# Reading a nanobody interface with a RelE family toxin, swap by swap

The surface this nanobody covers combines two helical stretches with a short strand near the target's N-terminus, mixing hydrophobic side chains with charged and polar ones. The target is the RelE family toxin of a toxin-antitoxin system from Abiotrophia.

Target sequence: MTYSYEFTQKAEEDLEVILDYLTKELKNQQAAKKFLDALHECLKNLLVFPESGERVRNPYLPALGIRRKIIGHYIIYYAPYPKERKLRIIRLGHGLQDQAHLFMDLKSH

Starting nanobody: QVQLVESGGGMVQPGGSLRLSCAASGFDVNLVNMAWVRRAPGKGPEWVSTITFDGDEIYYADSVKGRFTISRDNAKNTLYLQMNSLKPEDTALYYCARLRLTPDIQSVDSVYYWGQGTQVTVSS

Folding the sequences together gives this model.
Amino acid sequence: MTYSYEFTQKAEEDLEVILDYLTKELKNQQAAKKFLDALHECLKNLLVFPESGERVRNPYLPALGIRRKIIGHYIIYYAPYPKERKLRIIRLGHGLQDQAHLFMDLKSH
Amino acid sequence: QVQLVESGGGMVQPGGSLRLSCAASGFDVNLVNMAWVRRAPGKGPEWVSTITFDGDEIYYADSVKGRFTISRDNAKNTLYLQMNSLKPEDTALYYCARLRLTPDIQSVDSVYYWGQGTQVTVSS
Repeated sequence: MTYSYEFTQKAEEDLEVILDYLTKELKNQQAAKKFLDALHECLKNLLVFPESGERVRNPYLPALGIRRKIIGHYIIYYAPYPKERKLRIIRLGHGLQDQAHLFMDLKSH
Repeated sequence: QVQLVESGGGMVQPGGSLRLSCAASGFDVNLVNMAWVRRAPGKGPEWVSTITFDGDEIYYADSVKGRFTISRDNAKNTLYLQMNSLKPEDTALYYCARLRLTPDIQSVDSVYYWGQGTQVTVSS
């Protein structure tokens, strides 16, 4: 009874920004491949241990239950949904970014 | 700007061969999972084949296994589908597809971007 995962639209955009930075600005295909390998490995481990990520304080949506994992210089933010057996990947961010600003656009509608 | 441009379609007799190409721009084909999908006349889309971003895993639909070969050329940023022993039931519009990052990579439901397709017609 394994979890599955899905990316939000915002998280998919975050991923494209990261890959574009590594490949187009830094012109470093090797770093982009290394990041992707680490991301896939992180997601694979989260499917087995969905609550292994560090809880994140989120003053905007505290009931969302966001957790994080570090992937090199980047951070993956996700929420586990045990009833659906699903991980929702909320955002990917750089370790130097202000986390509060990453969550301001996550308000429930 | 993400673009996927398929080519190499045409008319062939049963038993013939075609090689489809998909020129990608706006992203690198070796950083995403890529697939071929086809739509036969009067039918919905059908997944054909997937190659993973690292090339370690390649999958085929049962209907094409042993006849079709997916490949890519990272230097040309191009995806290929070699189609041998073509049958009339292979007649379809063939799309190159970029997949979402998902564990479900043998499905049309995981397509993130589609090309416009290239027509393959197998008839006497």

Every structure here is computed, and every change in binding reflects a model's assessment of the interface rather than a measurement. Residues are numbered sequentially along each chain, not by an antibody scheme. Each round starts from the best design so far, called the parent sequence.

## Round 1: L101M+T102V

In the binder's third binding loop, CDR3, Leu101 rests against target Phe7, Leu39 and Leu43, while Thr102 grazes target Tyr5. What do you predict L101M+T102V does to target engagement?

Result: Probably no change in engagement, and the parent sequence stays. Met101 keeps target Phe7 and Leu39, trades Leu43 for Leu15 and His40, and makes a backbone hydrogen bond to Glu12. Val102 still only brushes Tyr5, and binder Arg100 loses its salt bridge to Glu12. Gains and losses may cancel.

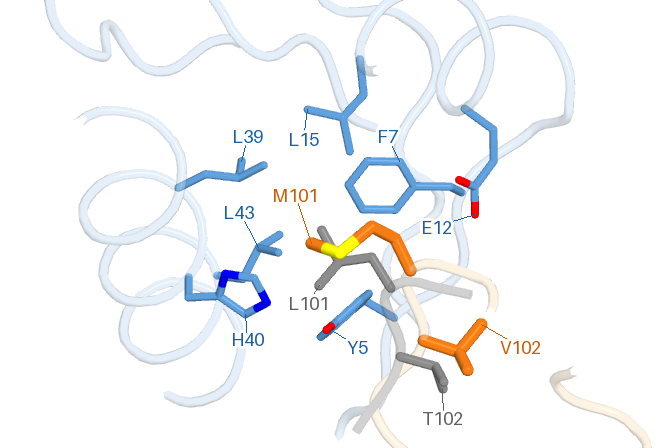
L101M+T102V near target Tyr5, Phe7, Leu15 and Leu39, with old side chains in gray, new ones in orange and target residues in blue. Throughout, dashed lines are the polar contacts of just the one model drawn; a bond that most other predictions lack is treated as absent in the text.

## Round 2: L31Q

Binder Leu31, in CDR1, lies against Ala32, Lys33 and Leu36 on a target helix. Does L31Q leave binding intact?

Result: No, it is predicted to impair binding, so Leu31 stays. The variant cannot be placed reliably, leaving its contacts unknown. A polar amide may be a poor match for this largely nonpolar patch.

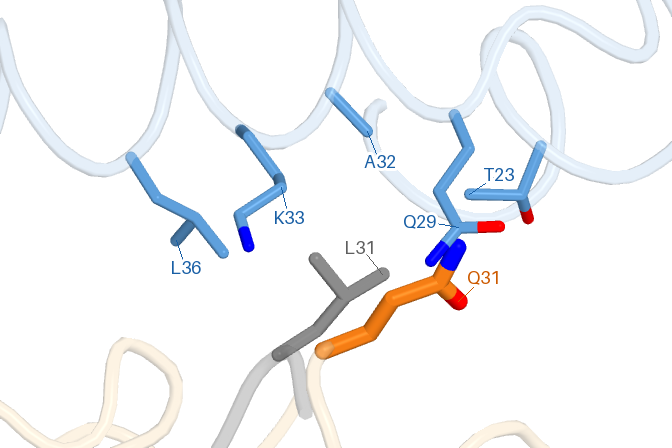
L31Q beside target Ala32, Lys33 and Leu36.

## Round 3: D28L+R100N

Asp28 in CDR1 hydrogen-bonds to target Gln29, and Arg100 in CDR3 leans on target Glu12, forming a salt bridge. Would swapping in D28L+R100N be an upgrade for binding?

Result: No, a predicted downgrade, and both swaps are dropped. No dependable binding geometry emerges. Leucine cannot make a side-chain hydrogen bond and asparagine has no charge, so either swap could be responsible.

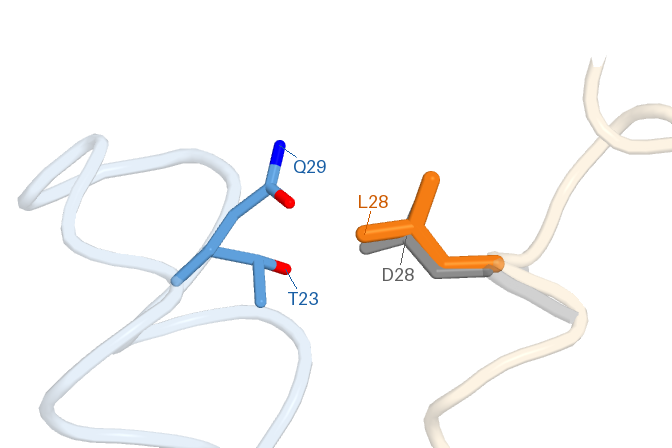
The D28L swap near target Thr23 and Gln29.

## Round 4: L31F

This swap puts an aromatic ring where binder Leu31 meets target Ala32, Lys33 and Leu36. How does L31F fare against the parent sequence?

Result: It is predicted to fare worse and is set aside. The modelled arrangement is uncertain, but the outcome suggests that hydrophobicity alone is insufficient here and that shape matters too.

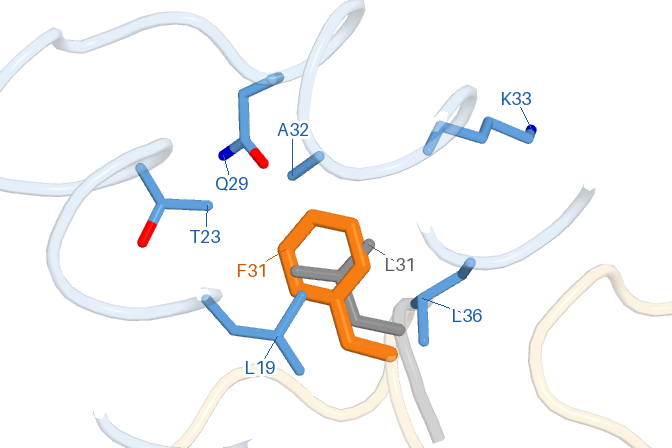
L31F with target Leu19, Ala32, Lys33 and Leu36.

## Round 5: L101F

Here phenylalanine replaces Leu101 in CDR3, which contacts target Phe7, Leu39 and Leu43. Does L101F favour or disfavour binding?

Result: It favours predicted binding and joins the parent sequence. Phe101 retains those partners, adds target Leu15 and makes a backbone hydrogen bond to Glu12, although binder Arg100 loses its salt bridge. The methionine variant makes the same polar trade without a benefit, so the ring probably helps by filling the hydrophobic site better.

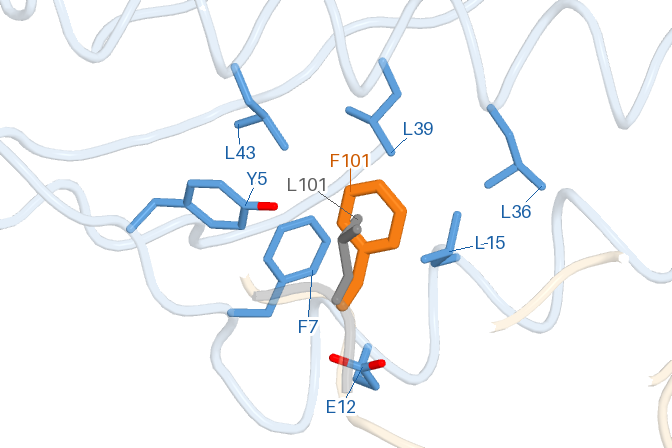
L101F among target Phe7, Glu12, Leu15, Leu39 and Leu43.

## Round 6: L31D

Aspartate brings a short, negative side chain to binder position 31, where leucine touches the target helix around Ala32 and Leu36. What's the likely effect of L31D?

Result: Likely a large loss in binding, so the swap is rejected. There is no trustworthy structure to inspect. Burying a charge against nonpolar residues may cost more than nearby target Lys33 can repay.

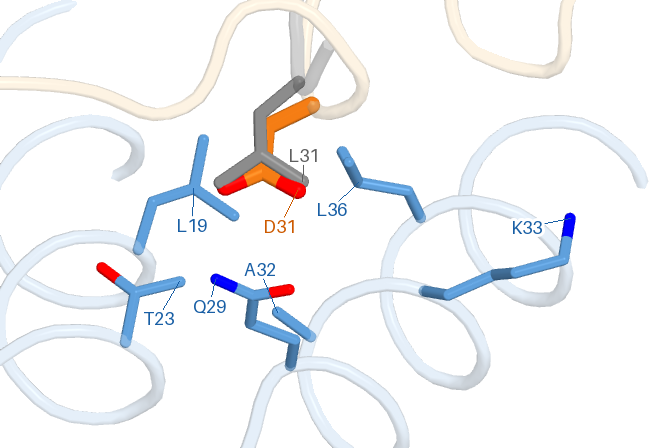
L31D next to target Ala32, Lys33 and Leu36.

## Round 7: L31Y

Tyrosine offers a hydroxyl-tipped ring in place of binder Leu31, against that same helical patch. What consequence do you predict for engagement with L31Y?

Result: Probably much weaker engagement, and leucine remains. The binder's placement is again unreliable. With amide, acidic and aromatic replacements all falling behind, the site seems to prefer a compact aliphatic side chain.

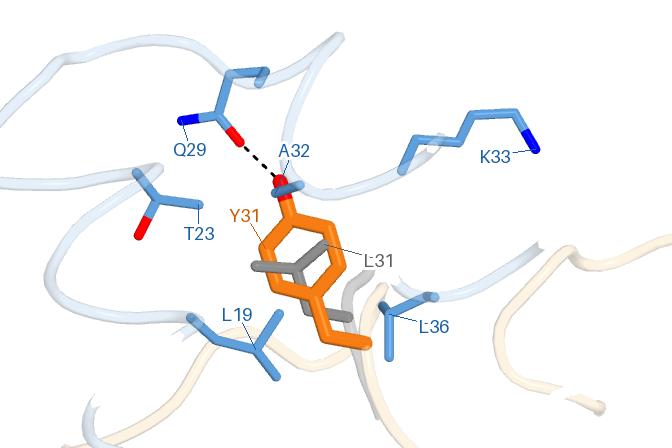
L31Y alongside target Gln29, Ala32, Lys33 and Leu36.

## Round 8: F53Y

In CDR2, Phe53 sits against target Leu36, and its backbone hydrogen-bonds to target Lys33. Does F53Y leave binding intact?

Result: Yes, and it is predicted to improve it, so Tyr53 is carried forward. The ring stays on Leu36, and a hydrogen bond to target Asp37 replaces the one to Lys33. Binder Asn30 loses a hydrogen bond to target Gln29. The added hydroxyl plausibly suits this border between nonpolar and acidic surface.

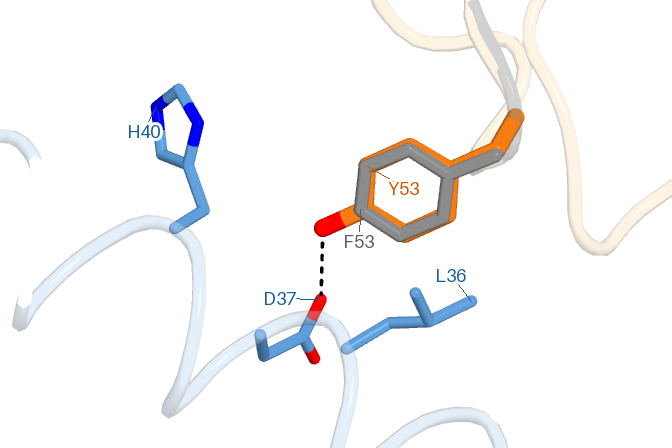
F53Y with target Leu36, Asp37 and His40.

## Round 9: R100S

Arg100 in CDR3 now makes only glancing contact with target Glu12. Suppose someone swaps in R100S: is that an upgrade?

Result: No, a computed downgrade, and Arg100 stays. Serine also just skims Glu12, while binder Phe101 loses a contact it has with target Tyr5 in the parent sequence. Arginine may support the loop's shape or offer useful charge near an acidic surface.

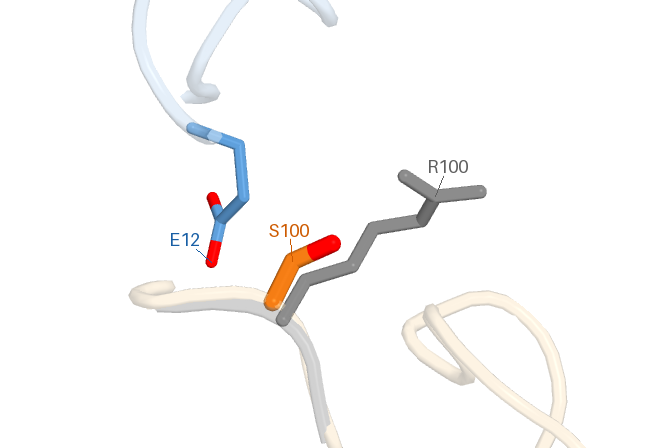
R100S beside target Glu12.

## Round 10: I105V+Y112D

Both positions belong to CDR3: Ile105 has no persistent target contact, and Tyr112 rests on target Glu12. How does I105V+Y112D compare with the parent sequence?

Result: It fares worse in the prediction, and neither swap is kept. Val105 also lacks a steady partner, Asp112 sits near negatively charged target Glu16, and binder Phe101 loses its backbone hydrogen bond to Glu12. Charge repulsion is a reasonable suspect, though the swaps are not tested separately.

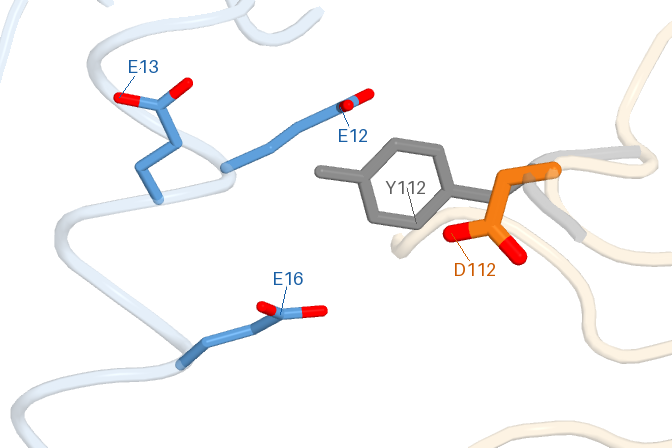
The Y112D swap near target Glu12, Glu13 and Glu16.

## Round 11: Y113F

Tyr113 in CDR3 lightly touches target Glu16, and phenylalanine removes only its hydroxyl. Would you say Y113F favours or disfavours binding?

Result: It disfavours modelled binding, so tyrosine is retained. Phe113 has no stable contact with the target, and binder Phe101 loses packing against target Leu36. The hydroxyl may help position CDR3 indirectly.

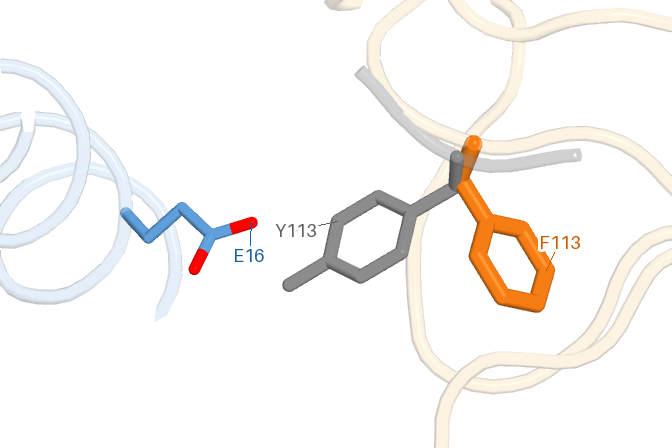
Y113F near target Glu16.

## Round 12: Y113R

Arginine places a positive charge where binder Tyr113 grazes target Glu16. What's the likely effect of Y113R?

Result: Likely a loss in binding, leaving the parent sequence unchanged. Arg113 does form a salt bridge with Glu16, so the contacts do not explain the outcome. Both swaps here are consistent with a structural role for tyrosine.

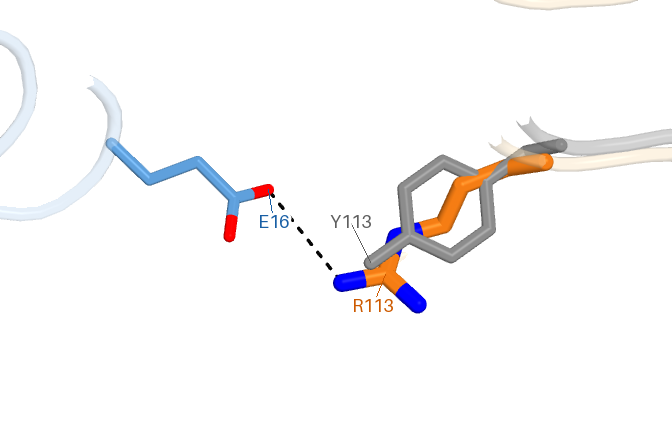
Y113R with target Glu16.

## Round 13: V32Y

Binder Val32, in CDR1, makes no lasting contact with the target, and tyrosine is considerably larger. What do you expect V32Y to do to engagement?

Result: Probably stronger engagement, and Tyr32 enters the parent sequence. It lies against target Glu16 and Leu19. Binder Leu31 also gains contact with target Lys33, while binder Phe101 loses target Leu36. The longer side chain appears to reach helical surface that valine cannot.

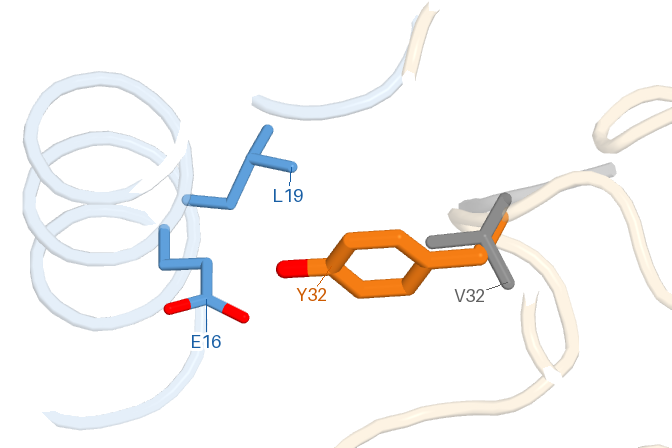
V32Y beside target Glu16 and Leu19.

## Round 14: F101W

Binder Phe101 now touches target Tyr5, Phe7, Leu15, Leu39, His40 and Leu43, with a backbone hydrogen bond to Glu12. Does the bulkier F101W leave binding intact?

Result: Yes, predicted binding is essentially untouched, and the parent sequence keeps Phe101. Tryptophan preserves the contacts with target Phe7, Leu15 and Glu12, and picks up Leu36 while giving up the rest. The two packing arrangements seem about equally useful.

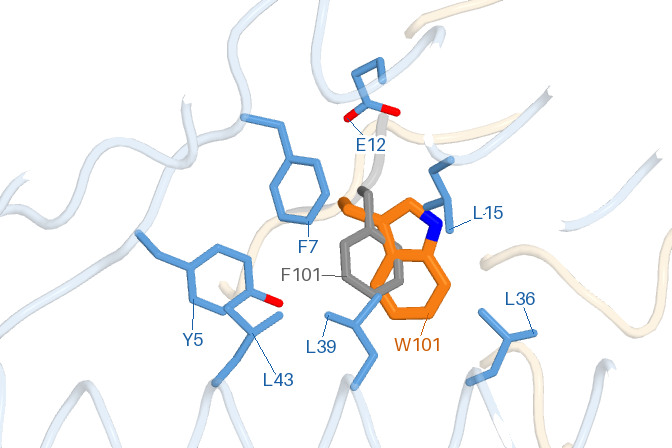
F101W among target Phe7, Leu15, Leu36, Leu39 and Leu43.

## Round 15: F101W+P103T

Binder Phe101 occupies the hydrophobic site around target Phe7 and Leu15, and Pro103, further along CDR3, rests on target Tyr5. Would F101W+P103T be an upgrade?

Result: Yes, a predicted upgrade, and both swaps are kept. Thr103 touches target Ser4, Tyr5 and Leu47 and hydrogen-bonds to the Tyr5 backbone, as does binder Thr102. Trp101 lies against target Phe7, Glu12, Leu15 and Leu36. Backbone-to-backbone hydrogen bonds now join Trp101 to Phe7 and Thr103 to Tyr5. Elsewhere, packing against target Lys33 passes from binder Leu31 to Tyr53.

Proline lacks a backbone NH, so replacing it plausibly lets CDR3 pair with the target strand. Since F101W alone changes little, P103T makes the difference here, though it may depend on the tryptophan.

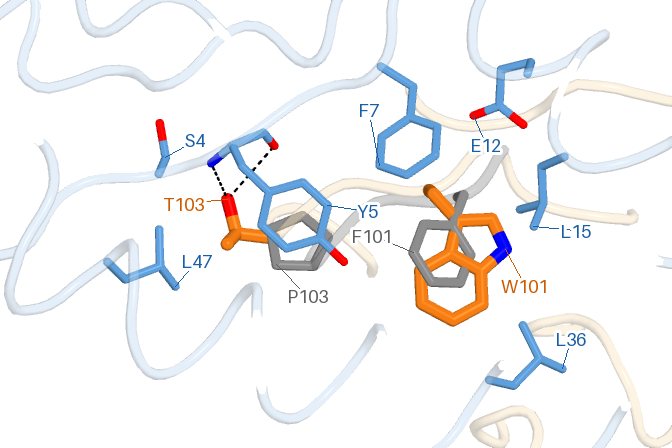
F101W+P103T with target Ser4, Tyr5, Phe7, Leu15, Leu36 and Leu47.

## Round 16: N30L

Asn30 in CDR1 only brushes target Gln29 and Lys33. Briefly, how does N30L fare against the parent sequence?

Result: It is predicted to fare about equally, and Asn30 stays. Leu30 settles against Gln29, but a hydrophobic side chain probably gains little from such a polar partner.

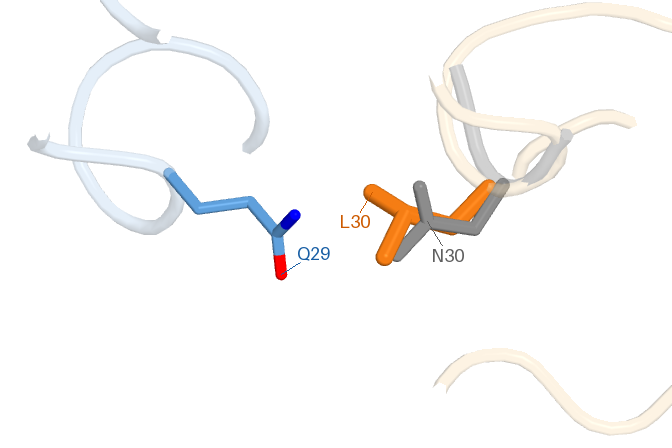
N30L next to target Gln29.

## The design with V32Y+F53Y+L101W+P103T

The best design overall comes from round 15. Its predicted binding is far better than that of the start, and its interface is modelled with confidence.

Final nanobody: QVQLVESGGGMVQPGGSLRLSCAASGFDVNLYNMAWVRRAPGKGPEWVSTITYDGDEIYYADSVKGRFTISRDNAKNTLYLQMNSLKPEDTALYYCARLRWTTDIQSVDSVYYWGQGTQVTVSS

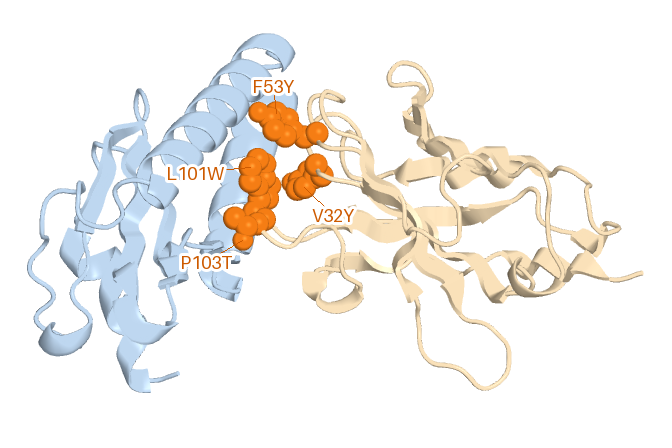
The whole final complex, with the target in pale blue, the binder in pale orange and side chains that differ from the start as orange spheres.

## What this target wants from a binder

The predictions favour an aromatic residue at binder position 101, seated against target Phe7 and Leu15, with a neighbouring backbone able to pair with the target strand. Tryptophan at 101 with threonine at 103 is the best combination tried.

Along the helices, they favour leucine at binder position 31 against target Ala32 and Leu36, tyrosine at 32 reaching target Leu19, and tyrosine at 53 spanning target Leu36 and Asp37. Further support comes from binder Asp28 hydrogen-bonding to target Gln29, Arg98 pairing with target Glu16, and Tyr112 resting on target Glu12.

The predictions argue against polar, acidic or aromatic replacements for binder Leu31 and, more tentatively, against negative charge near target Glu16. They also favour keeping binder Arg100 and Tyr113: although both hardly touch the target, replacing them weakens predicted binding, even when the replacement adds a salt bridge.